# Tuning an antibody Fv against a stress-response A/B barrel protein

The target was a stress-response A/B barrel domain-containing protein from Actinomycetes, possibly a single domain of it. Its site combined a helical surface with neighbouring loops and strands.

Target sequence: MTVHMGMLTLVETSTLADRESIRDGLEALVGVVPGLEKADVHFDLGLKDGNAALVFAMTFDSEESWRGYGAHPAHVAVIQERIAPVLASKSFVQIDGPLA

Starting Fv: VH: EVQLVESGPALVKPTQTLTLTCSFSGFSLSTSVVEVSWIRQPPGKALEWLALILAGSSEEYITYSSSLKTRLTISKDTSKSQVVLTMTNMDPVDTATYYCARLTQSFDTYDDDSGLWGRGTLVTVSS VL: QPVLTQPPSASGTPGQRVTISCSGSSSNFGKILVSWYQQVPGTAPKLLIYGNDDRPSGVPDRFSGSKSATSASLAISGLQSEDEADYYCAAVPSSSSNEGVFGGGTKLTVL

The two are predicted to dock like this:
């Protein structure tokens, strides 16, 4: 299994609704994108200034499925409509799964 | 290593149907999913996007340029790792270099094989 | 997808910084990811920038991209004679925006 994890830092004008829109968009890809088995999205608790706004972990049955996710039009739509308009910075990693 | 190669006729007569093939090497469409676009460029002119297919997927996703949609068909042959573009009713204004390419669609899944273009194939439409 | 508008030409001298603009015709431009391509005459285009501002491995860091709600820019610092080429901005289709599009291209001349 392959887990694609990301931390997104959003612009200061972003709201809770923006984070919820991103979470809802990413979660909705399960059952749409082939090989995407799970989407875990969590918001930062706000315990320290300068933290990312949210973290996600997308679990795929294979590295190939993760590559297909990158090209999938539903995923591209989430990025374009929900993430990019409010994105300040991003960081990603791909690791062996599943997460414990 | 992934490579894309266009093939098809160099010369087509007006009103004929053009068929172009994009062949892949370095992975298999039977086990891999990738988007493939066709783009053309008339001599000395700008790039023009034509069509996209999500290749290798059991779910088929296809889009076309709205101005050319009635003339274009894109399909895949996963067993041969090929994508095929058909364009009907060719006219001299369709003379162009035709490319297949993997255009990058997202920033969180980019790899070195994204953004690759074939060499292009010149198609001349002339009586 | 919006129409992507680029200036038809740009110029600079070696060592200068040059920017090439790409503007969209619709209010949805802020939701579009822009890529930039370099095309040396007689060759296929080469990806320079994807996702508005990300640079592929092997592309020098003197190439950079930026994006706002109404425009995108490609910046080339430390201009070199081999940078003389055509430059295109592009956007690809998604389930919400079903056409790809290229800008009209900008011919960069290094004086």
């Amino acid at each position: 299994m392959t887990v694609h994890m990301g931390m997104l830092t959003l612009v200061e004008t972003s709201t809770l609704a923006d984070r919820e829109s991103i979470r809802d968009g990413l979660e909705a890809l399960v059952g749409v994108v082939p090989g995407l088995e799970k989407a875990d999205v969590h918001f930062d608790l706000g315990l320290k200034d300068g933290n990312a706004a949210l973290v996600f972990a997308m679990t795929f049955d294979s590295e190939e499925s993760w590559r297909g996710y990158g090209a999938h039009p539903a995923h591209v739509a989430v990025i374009q409509e929900r993430i990019a308009p409010v994105l300040a910075s991003k960081s990603f990693v791909q690791i062996d799964g599943p997460l414990a | 290593e992934v490579q894309l190669v266009e093939s098809g006729p160099a010369l087509v007569k007006p009103t004929q149907t053009l068929t172009l093939t994009c062949s892949f090497s370095g992975f298999s469409l039977s086990t891999s999913v990738v988007e493939v676009s066709w783009i053309r460029q008339p001599p000395g002119k700008a790039l023009e996007w034509l069509a996209l297919i999500l290749a290798g997927s059991s779910e088929e996703y296809i889009t076309y340029s709205s101005s050319l949609k009635t003339r274009l068909t894109i399909s895949k042959d996963t067993s041969k790792s090929q994508v095929v573009l058909t364009m009907t009713n060719m006219d001299p204004v369709d003379t162009a270099t035709y490319y297949c390419a993997r255009l990058t669609q997202s920033f969180d899944t980019y790899d070195d094989d994204s953004g690759l273009w074939g060499r292009g194939t010149l198609v001349t439409v002339s009586s | 997808q919006p129409v992507l508008t680029q200036p038809p030409s740009a110029s600079g001298t070696p060592g200068q910084r040059v920017t090439i603009s790409c503007s969209g015709s619709s209010s949805n431009f802020g939701k579009i990811l822009v890529s930039w391509y370099q095309q040396v005459p007689g060759t296929a285009p080469k990806l320079l920038i994807y996702g508005n501002d990300d640079r592929p491995s092997g592309v020098p860091d003197r190439f950079s991209g930026s994006k706002s709600a109404t425009s995108a820019s490609l910046a080339i610092s430390g201009l070199q004679s081999e940078d003389e080429a055509d430059y295109y901005c592009a956007a690809v289709p998604s389930s919400s925006s079903n056409e790809g599009v290229f800008g009209g291209g900008t011919k960069l001349t290094v004086l």

Numbering is sequential along each chain. Binder residues are marked heavy or light, and all others belong to the target. Every structure and outcome here was computed, and none was confirmed by experiment.

At the start, CDR-H3 reached from the target's helical residues Trp66 and Arg67 to its strand residues His4 and Phe92. CDR-H2 lay by Pro34 and His72, while the light chain faced Gln80, Glu81 and Lys90. Each variant was built on and compared with the baseline, the best design up to that point.

## 1. Heavy p.Asp113Tyr, light p.Lys31Arg

This pair was predicted to bind more weakly and was dropped. Heavy Tyr113 rested against Arg67, where aspartate had lacked a steady partner. Light Lys31 had leaned on Glu81, whereas arginine only grazed that region. Either substitution could have been responsible.

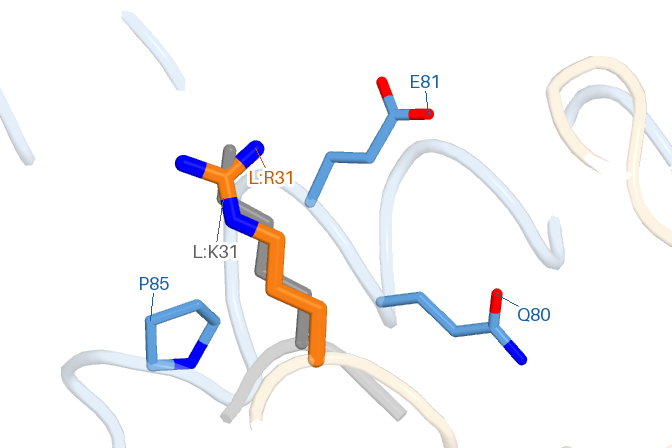
Light p.Lys31Arg near Gln80, Glu81 and Pro85, with the old side chain gray, the new one orange and target residues blue. In every panel, a dashed line is a polar contact in that particular model; some don't hold up in repeat predictions, and the text doesn't count them.

## 2. Heavy p.Gly56Phe, heavy p.Thr109Asn

Predicted binding was stronger, and both substitutions entered the baseline. In CDR-H2, heavy Phe56 laid a ring against His72 and Pro73, where glycine had made no lasting contact. In CDR-H3, heavy Asn109 kept threonine's packing against Trp66, Tyr69 and Gly70 and added hydrogen bonds to Trp66. Both the extra buried surface and the amide's bonding may have helped.

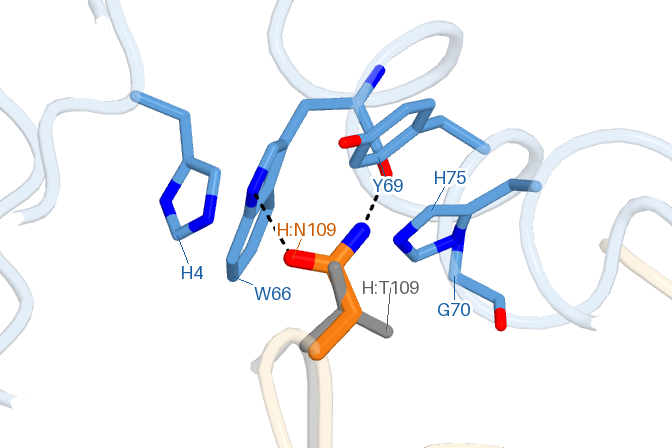
Heavy p.Thr109Asn beside target Trp66, Tyr69 and Gly70.

## 3. Heavy p.Phe56Tyr, light p.Leu33His

The variant was predicted to bind more weakly, so the baseline stood. Heavy Tyr56 shifted from His72 and Pro73 to Pro34, Ser65 and Gly68. In CDR-L1, the more polar light His33 kept Gln80 but traded leucine's hydrophobic contact with Ile79 for Ala84.

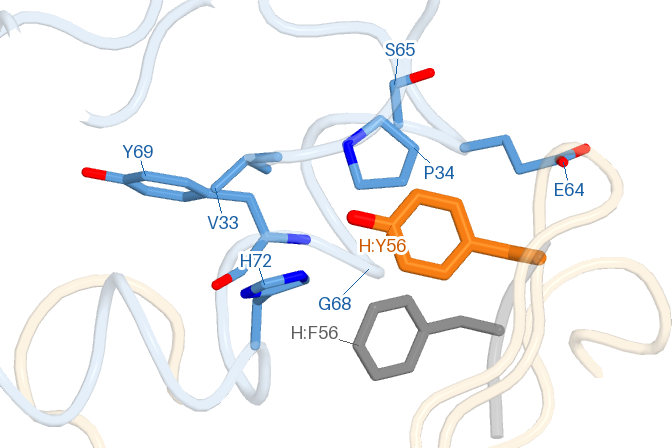
Heavy p.Phe56Tyr among target Pro34, Ser65, Gly68 and His72.

## 4. Light p.Asp54Leu, light p.Ser94Arg

Predicted binding was much weaker, and neither was kept. Light Leu54 in CDR-L2 still touched Lys90 but could not replace aspartate's salt bridge. Light Arg94 in CDR-L3 lay against Gln80 without serine's hydrogen bond. Simple contact was apparently a poor replacement for polar pairing.

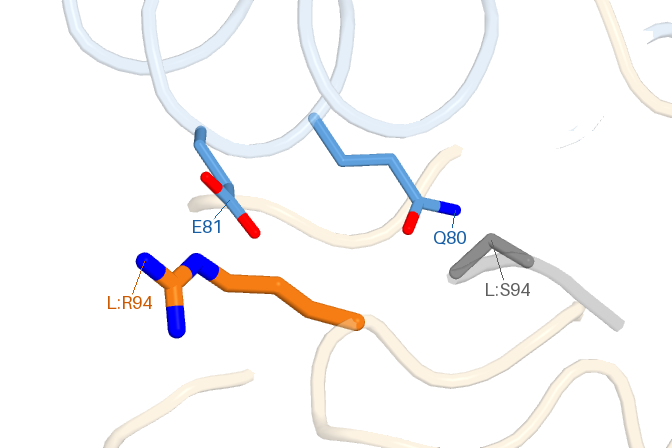
Light p.Ser94Arg near target Gln80 and Glu81, with the old binder overlaid on the new pose.

## 5. Light p.Ser96Leu

This variant was predicted to bind more tightly and became the baseline. Light Ser96 in CDR-L3 had only brushed Gln80 and Glu81, whereas leucine settled against both. Even polar side chains have methylene groups, which probably gave leucine a surface to cover.

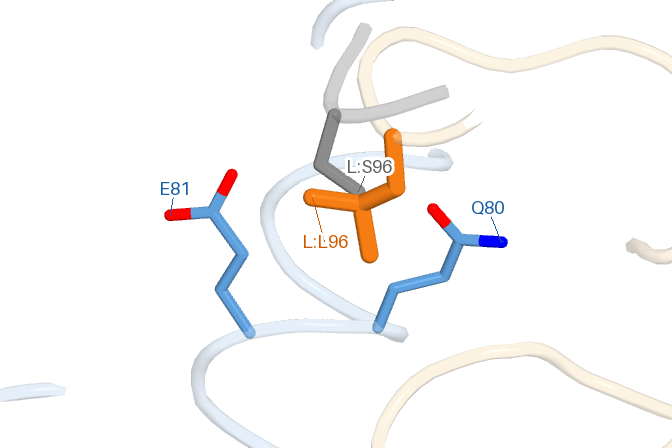
Light p.Ser96Leu beside target Gln80 and Glu81.

## 6. Heavy p.Leu54Val, heavy p.Glu59Gly, light p.Leu33Phe

The trio was predicted to bind much more weakly and was discarded. Heavy Val54 kept Ala71 but lost Pro73, and heavy Gly59 gave up glutamate's contact with Pro34 and hydrogen bond to His72. Light Phe33 extended beyond Gln80 to Ile79 and Ala84. Trimming CDR-H2 may have been costly, though the larger ring could also have fitted poorly.

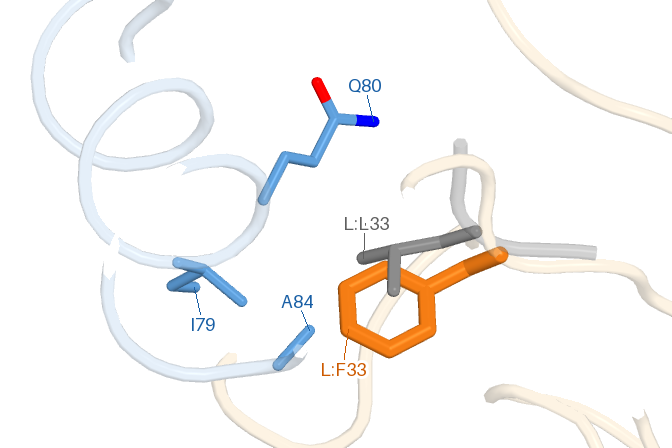
Light p.Leu33Phe with target Ile79, Gln80 and Ala84.

## 7. Heavy p.Thr104Pro, light p.Lys31Gly, light p.Gly100Trp

Together these made predicted binding stronger, and all were carried forward. Neither heavy position 104 nor light position 100 steadily touched the target, before or after. Light Gly31 lost lysine's packing against Gln80 and Glu81, and hydrogen bonds to His4 and Gln80 disappeared elsewhere. The contacts did not explain the gain, which may have come from loop shape.

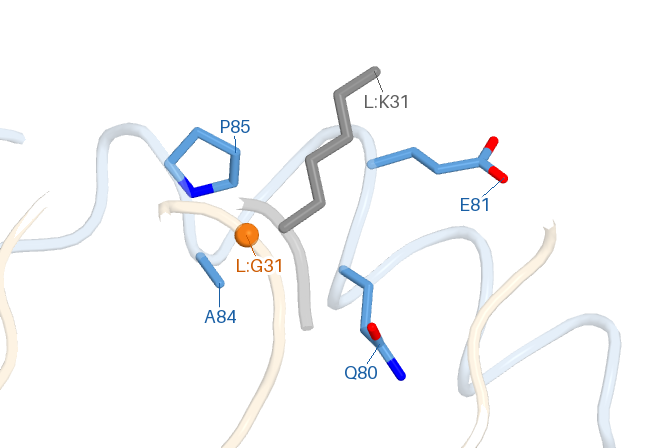
Light p.Lys31Gly near target Gln80, Glu81, Ala84 and Pro85.

## 8. Heavy p.Phe56Leu, heavy p.Asp108Leu

Weaker predicted binding ruled this pair out. Heavy Leu56 retained Gly68 and His72 but lost Pro34, which phenylalanine had reached in this baseline. Heavy Leu108 lay among Tyr69, Gly70, His75 and Phe92, without aspartate's hydrogen bonds to His4 and His75. Those histidines plausibly preferred a polar partner.

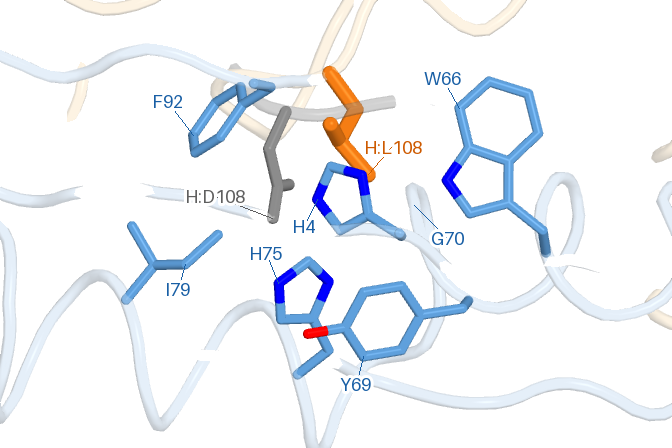
Heavy p.Asp108Leu among target His4, Tyr69, His75 and Phe92.

## 9. Heavy p.Phe56Gly, light p.Gly31Lys

With these starting residues restored, predicted binding was much weaker, and the baseline was retained. Heavy Gly56 lost the ring's contacts with Pro34, Gly68 and His72, and neighbouring CDR-H2 contacts also fell away. Light Lys31 formed a salt bridge with Glu81, but that did not rescue the pair.

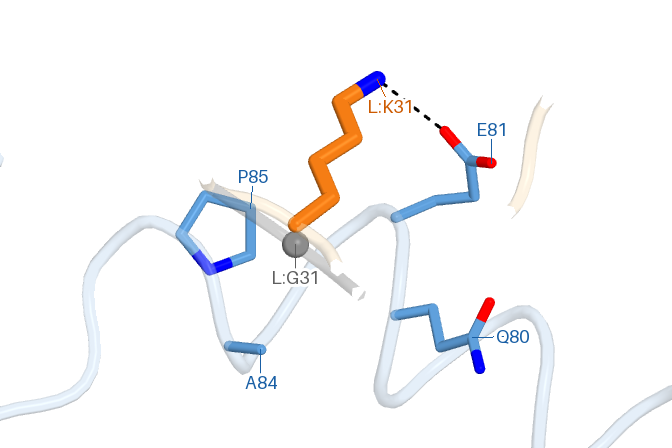
Light p.Gly31Lys beside target Glu81 and Pro85.

## 10. Light p.Gly31Ser

The serine variant was predicted to bind more weakly and was set aside. Like glycine, light Ser31 only skimmed the surface around Gln80 and Pro85, so contacts offered little explanation. CDR-L1 may have benefited from glycine's backbone freedom.

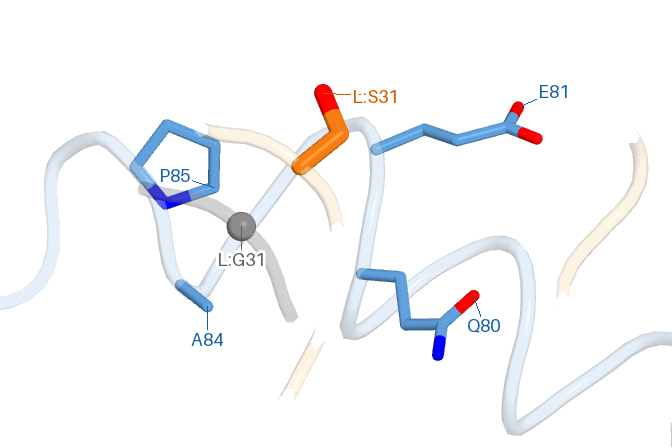
Light p.Gly31Ser near target Gln80, Glu81 and Pro85.

## 11. Heavy p.Phe56Tyr

Predicted binding was essentially unchanged, and phenylalanine stayed. Heavy Tyr56 held Pro34 and Gly68 but lost His72, while other heavy residues gained contacts with Glu64 and Ala71. This tolerance cast suspicion on light His33 in variant 3, although that baseline had differed.

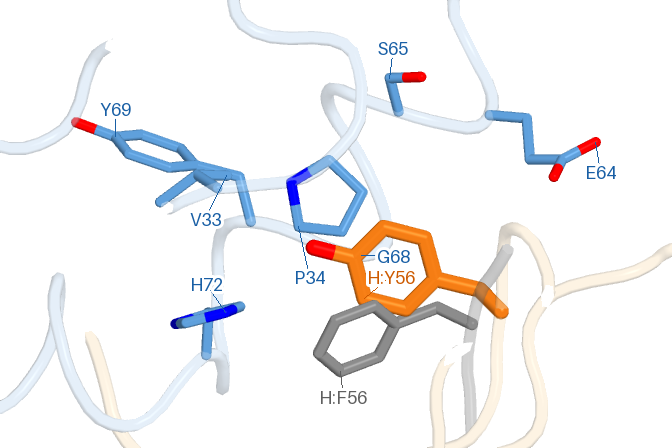
Heavy p.Phe56Tyr with target Pro34, Gly68 and His72.

## 12. Heavy p.Tyr61Asn, light p.Gly30Pro, light p.Leu33Phe

This combination was predicted to bind much more weakly and went no further. Heavy Asn61 stayed on Pro73 but lacked tyrosine's hydrogen bond to His72. Light Pro30 met Pro85 more closely than glycine had, and light Phe33 added Ala84 and Leu87 to Ile79. A looser hold on His72 or strain in CDR-L1 might have outweighed the new contacts.

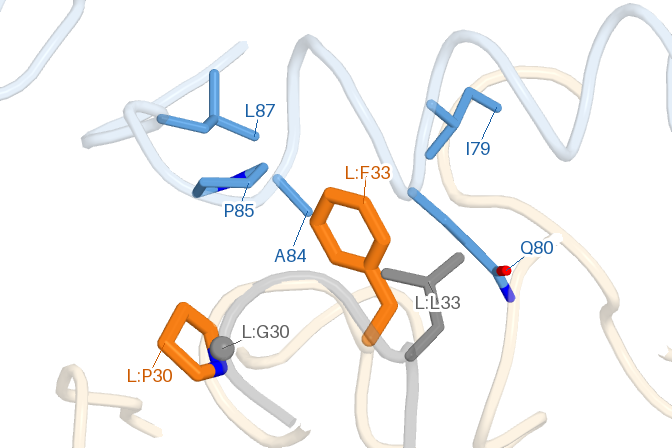
Light p.Leu33Phe and p.Gly30Pro near target Ile79, Ala84, Pro85 and Leu87.

## 13. Heavy p.Asp111Asn, light p.Asp54Tyr, light p.Val92Phe

Predicted binding came out weaker, leaving the baseline in place. Heavy Asn111 lost the salt bridge to Arg67, and light Tyr54 reduced the one with Lys90 to plain contact. Light Phe92 gained a backbone hydrogen bond to Gln80, which valine had scarcely touched. Removing the complementary charges was a likely cost.

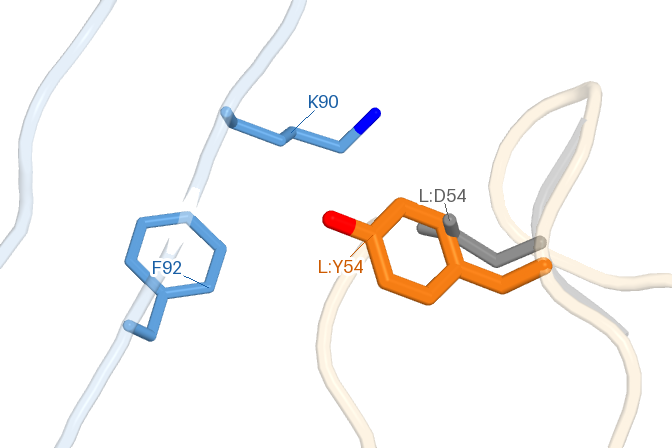
Light p.Asp54Tyr beside target Lys90 and Phe92.

## 14. Heavy p.Ser57Asp, light p.Leu33Met

The pair gave much weaker predicted binding and was rejected. Heavy position 57 still touched Pro34 and light position 33 still touched Ile79, although heavy Asp108 lost its packing against His4. These contacts hardly accounted for so large a drop. Placing a charge against nonpolar Pro34 was one possible penalty.

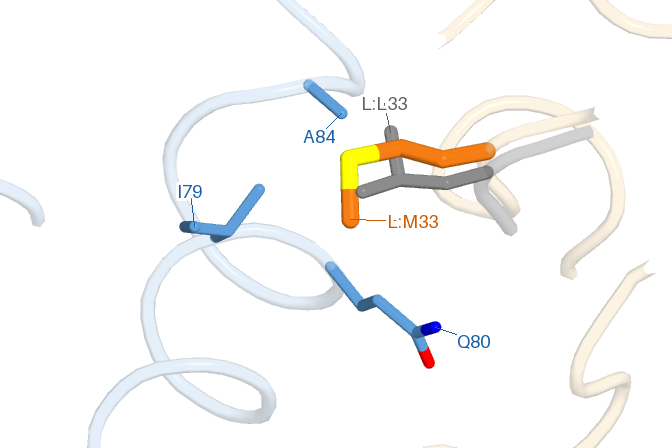
Light p.Leu33Met with target Ile79, Gln80 and Ala84.

## 15. Heavy p.Ser30Gln, light p.Val92Asn

Predicted binding stayed about level, and neither was adopted. Heavy Gln30 in CDR-H1 lost serine's glancing contact with Glu64, while light Asn92, like valine, only grazed Gln80. Both positions seemed peripheral.

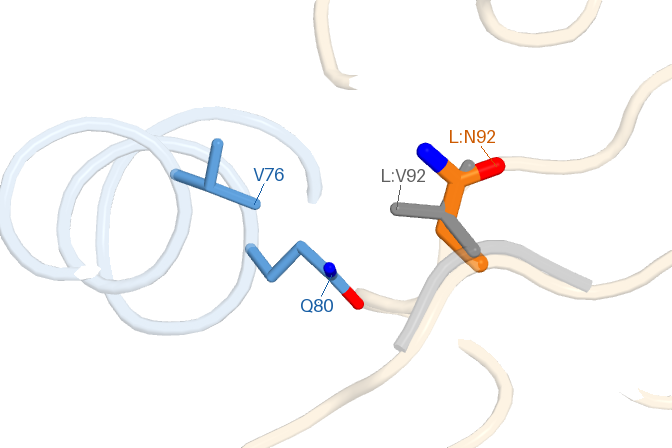
Light p.Val92Asn near target Val76 and Gln80.

## 16. Light p.Pro93Thr

This variant was predicted to bind about as tightly as the baseline, which was kept. Light Pro93 had hydrogen-bonded to Gln80 through its backbone, whereas threonine made no persistent contact. That bond appeared dispensable.

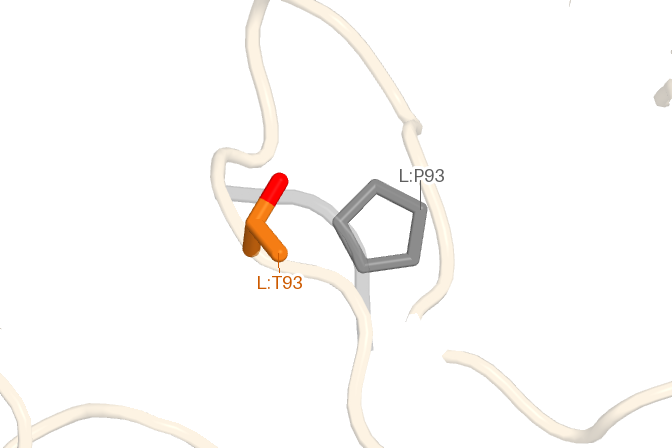
Light p.Pro93Thr, with no target residue close enough to draw.

## 17. Heavy p.Ser32Thr, heavy p.Ser106Phe

Predicted binding became much weaker, so both were dropped. Heavy Thr32 turned a faint contact with Glu64 into a hydrogen bond. Heavy Phe106 exchanged serine's hydrogen bond to the Gly70 backbone for contacts with Val76 and Ile79. Its bulk may have unsettled CDR-H3, since heavy Asp108 also lost packing against His4.

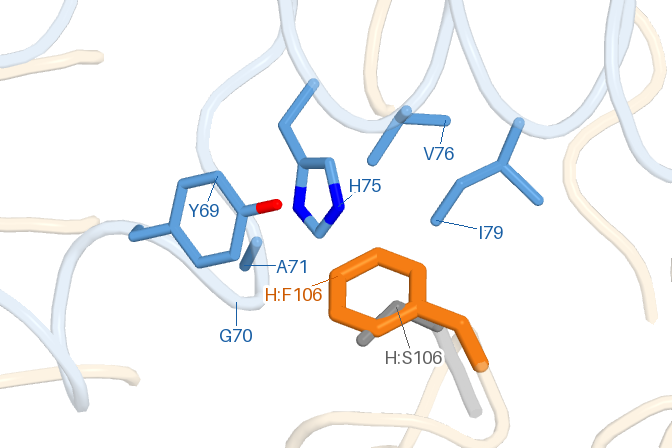
Heavy p.Ser106Phe among target Gly70, Val76 and Ile79.

## 18. Heavy p.Phe107Leu

The leucine variant was predicted to bind more weakly and was not kept. Heavy Phe107 had spanned Ile79, Leu87, Lys90 and Phe92, but leucine no longer reached Leu87 or Phe92. The smaller side chain probably underfilled this largely hydrophobic patch.

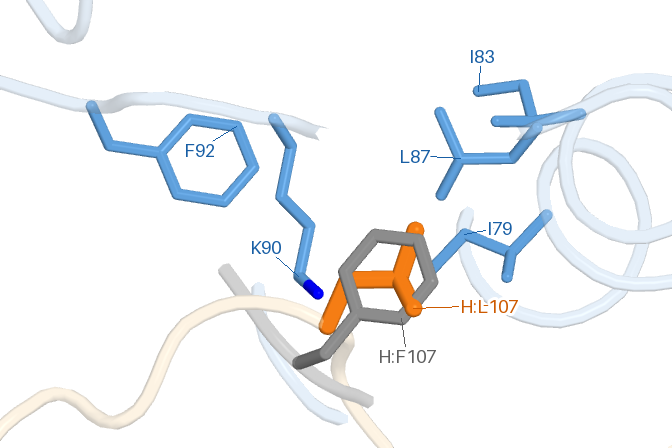
Heavy p.Phe107Leu among target Ile79, Leu87, Lys90 and Phe92.

## The final design and what the target favored

Variant 7 was the best overall and was predicted to bind much more tightly than the start, with a confidently modelled interface. It carried heavy p.Gly56Phe, p.Thr104Pro and p.Thr109Asn, plus light p.Lys31Gly, p.Ser96Leu and p.Gly100Trp.

Final Fv: VH: EVQLVESGPALVKPTQTLTLTCSFSGFSLSTSVVEVSWIRQPPGKALEWLALILAFSSEEYITYSSSLKTRLTISKDTSKSQVVLTMTNMDPVDTATYYCARLPQSFDNYDDDSGLWGRGTLVTVSS VL: QPVLTQPPSASGTPGQRVTISCSGSSSNFGGILVSWYQQVPGTAPKLLIYGNDDRPSGVPDRFSGSKSATSASLAISGLQSEDEADYYCAAVPSSLSNEWVFGGGTKLTVL

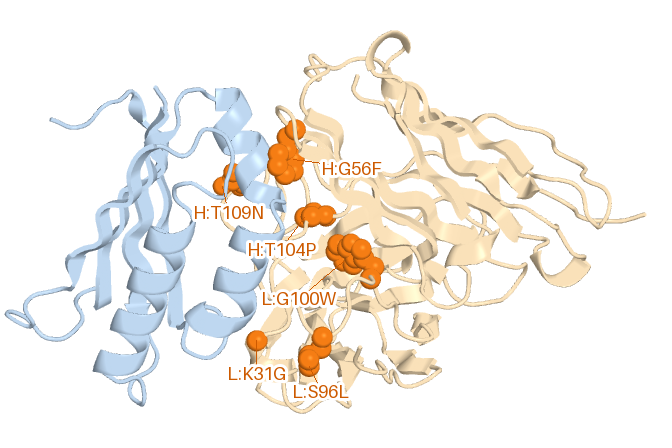
The final complex, with the target pale blue, the binder pale orange and side chains differing from the start as orange spheres.

In CDR-H3, the predictions favored an aromatic heavy Phe107 against the hydrophobic patch. Around it sat compact hydrogen-bonding residues: heavy Ser106 for Gly70, heavy Asp108 for His4 and His75, and heavy Asn109 for Trp66. In CDR-H2 they favored phenylalanine or tyrosine at heavy position 56, with heavy Glu59 and heavy Tyr61 bonding to His72. The preferred designs also kept acidic heavy Asp111 and light Asp54 opposite Arg67 and Lys90, glycine at light position 31, and leucine at light positions 33 and 96.

Single substitutions supported heavy Phe107, light Gly31 and light Leu96, and showed that either ring served at heavy position 56. The other preferences rested on combined changes and were less certain. With that caution, the predictions argued against removing the paired acids, trimming CDR-H2, adding bulk at heavy position 106 or charge at heavy position 57, replacing light Leu33, and trading hydrogen bonds in CDR-H3 for hydrophobic contact.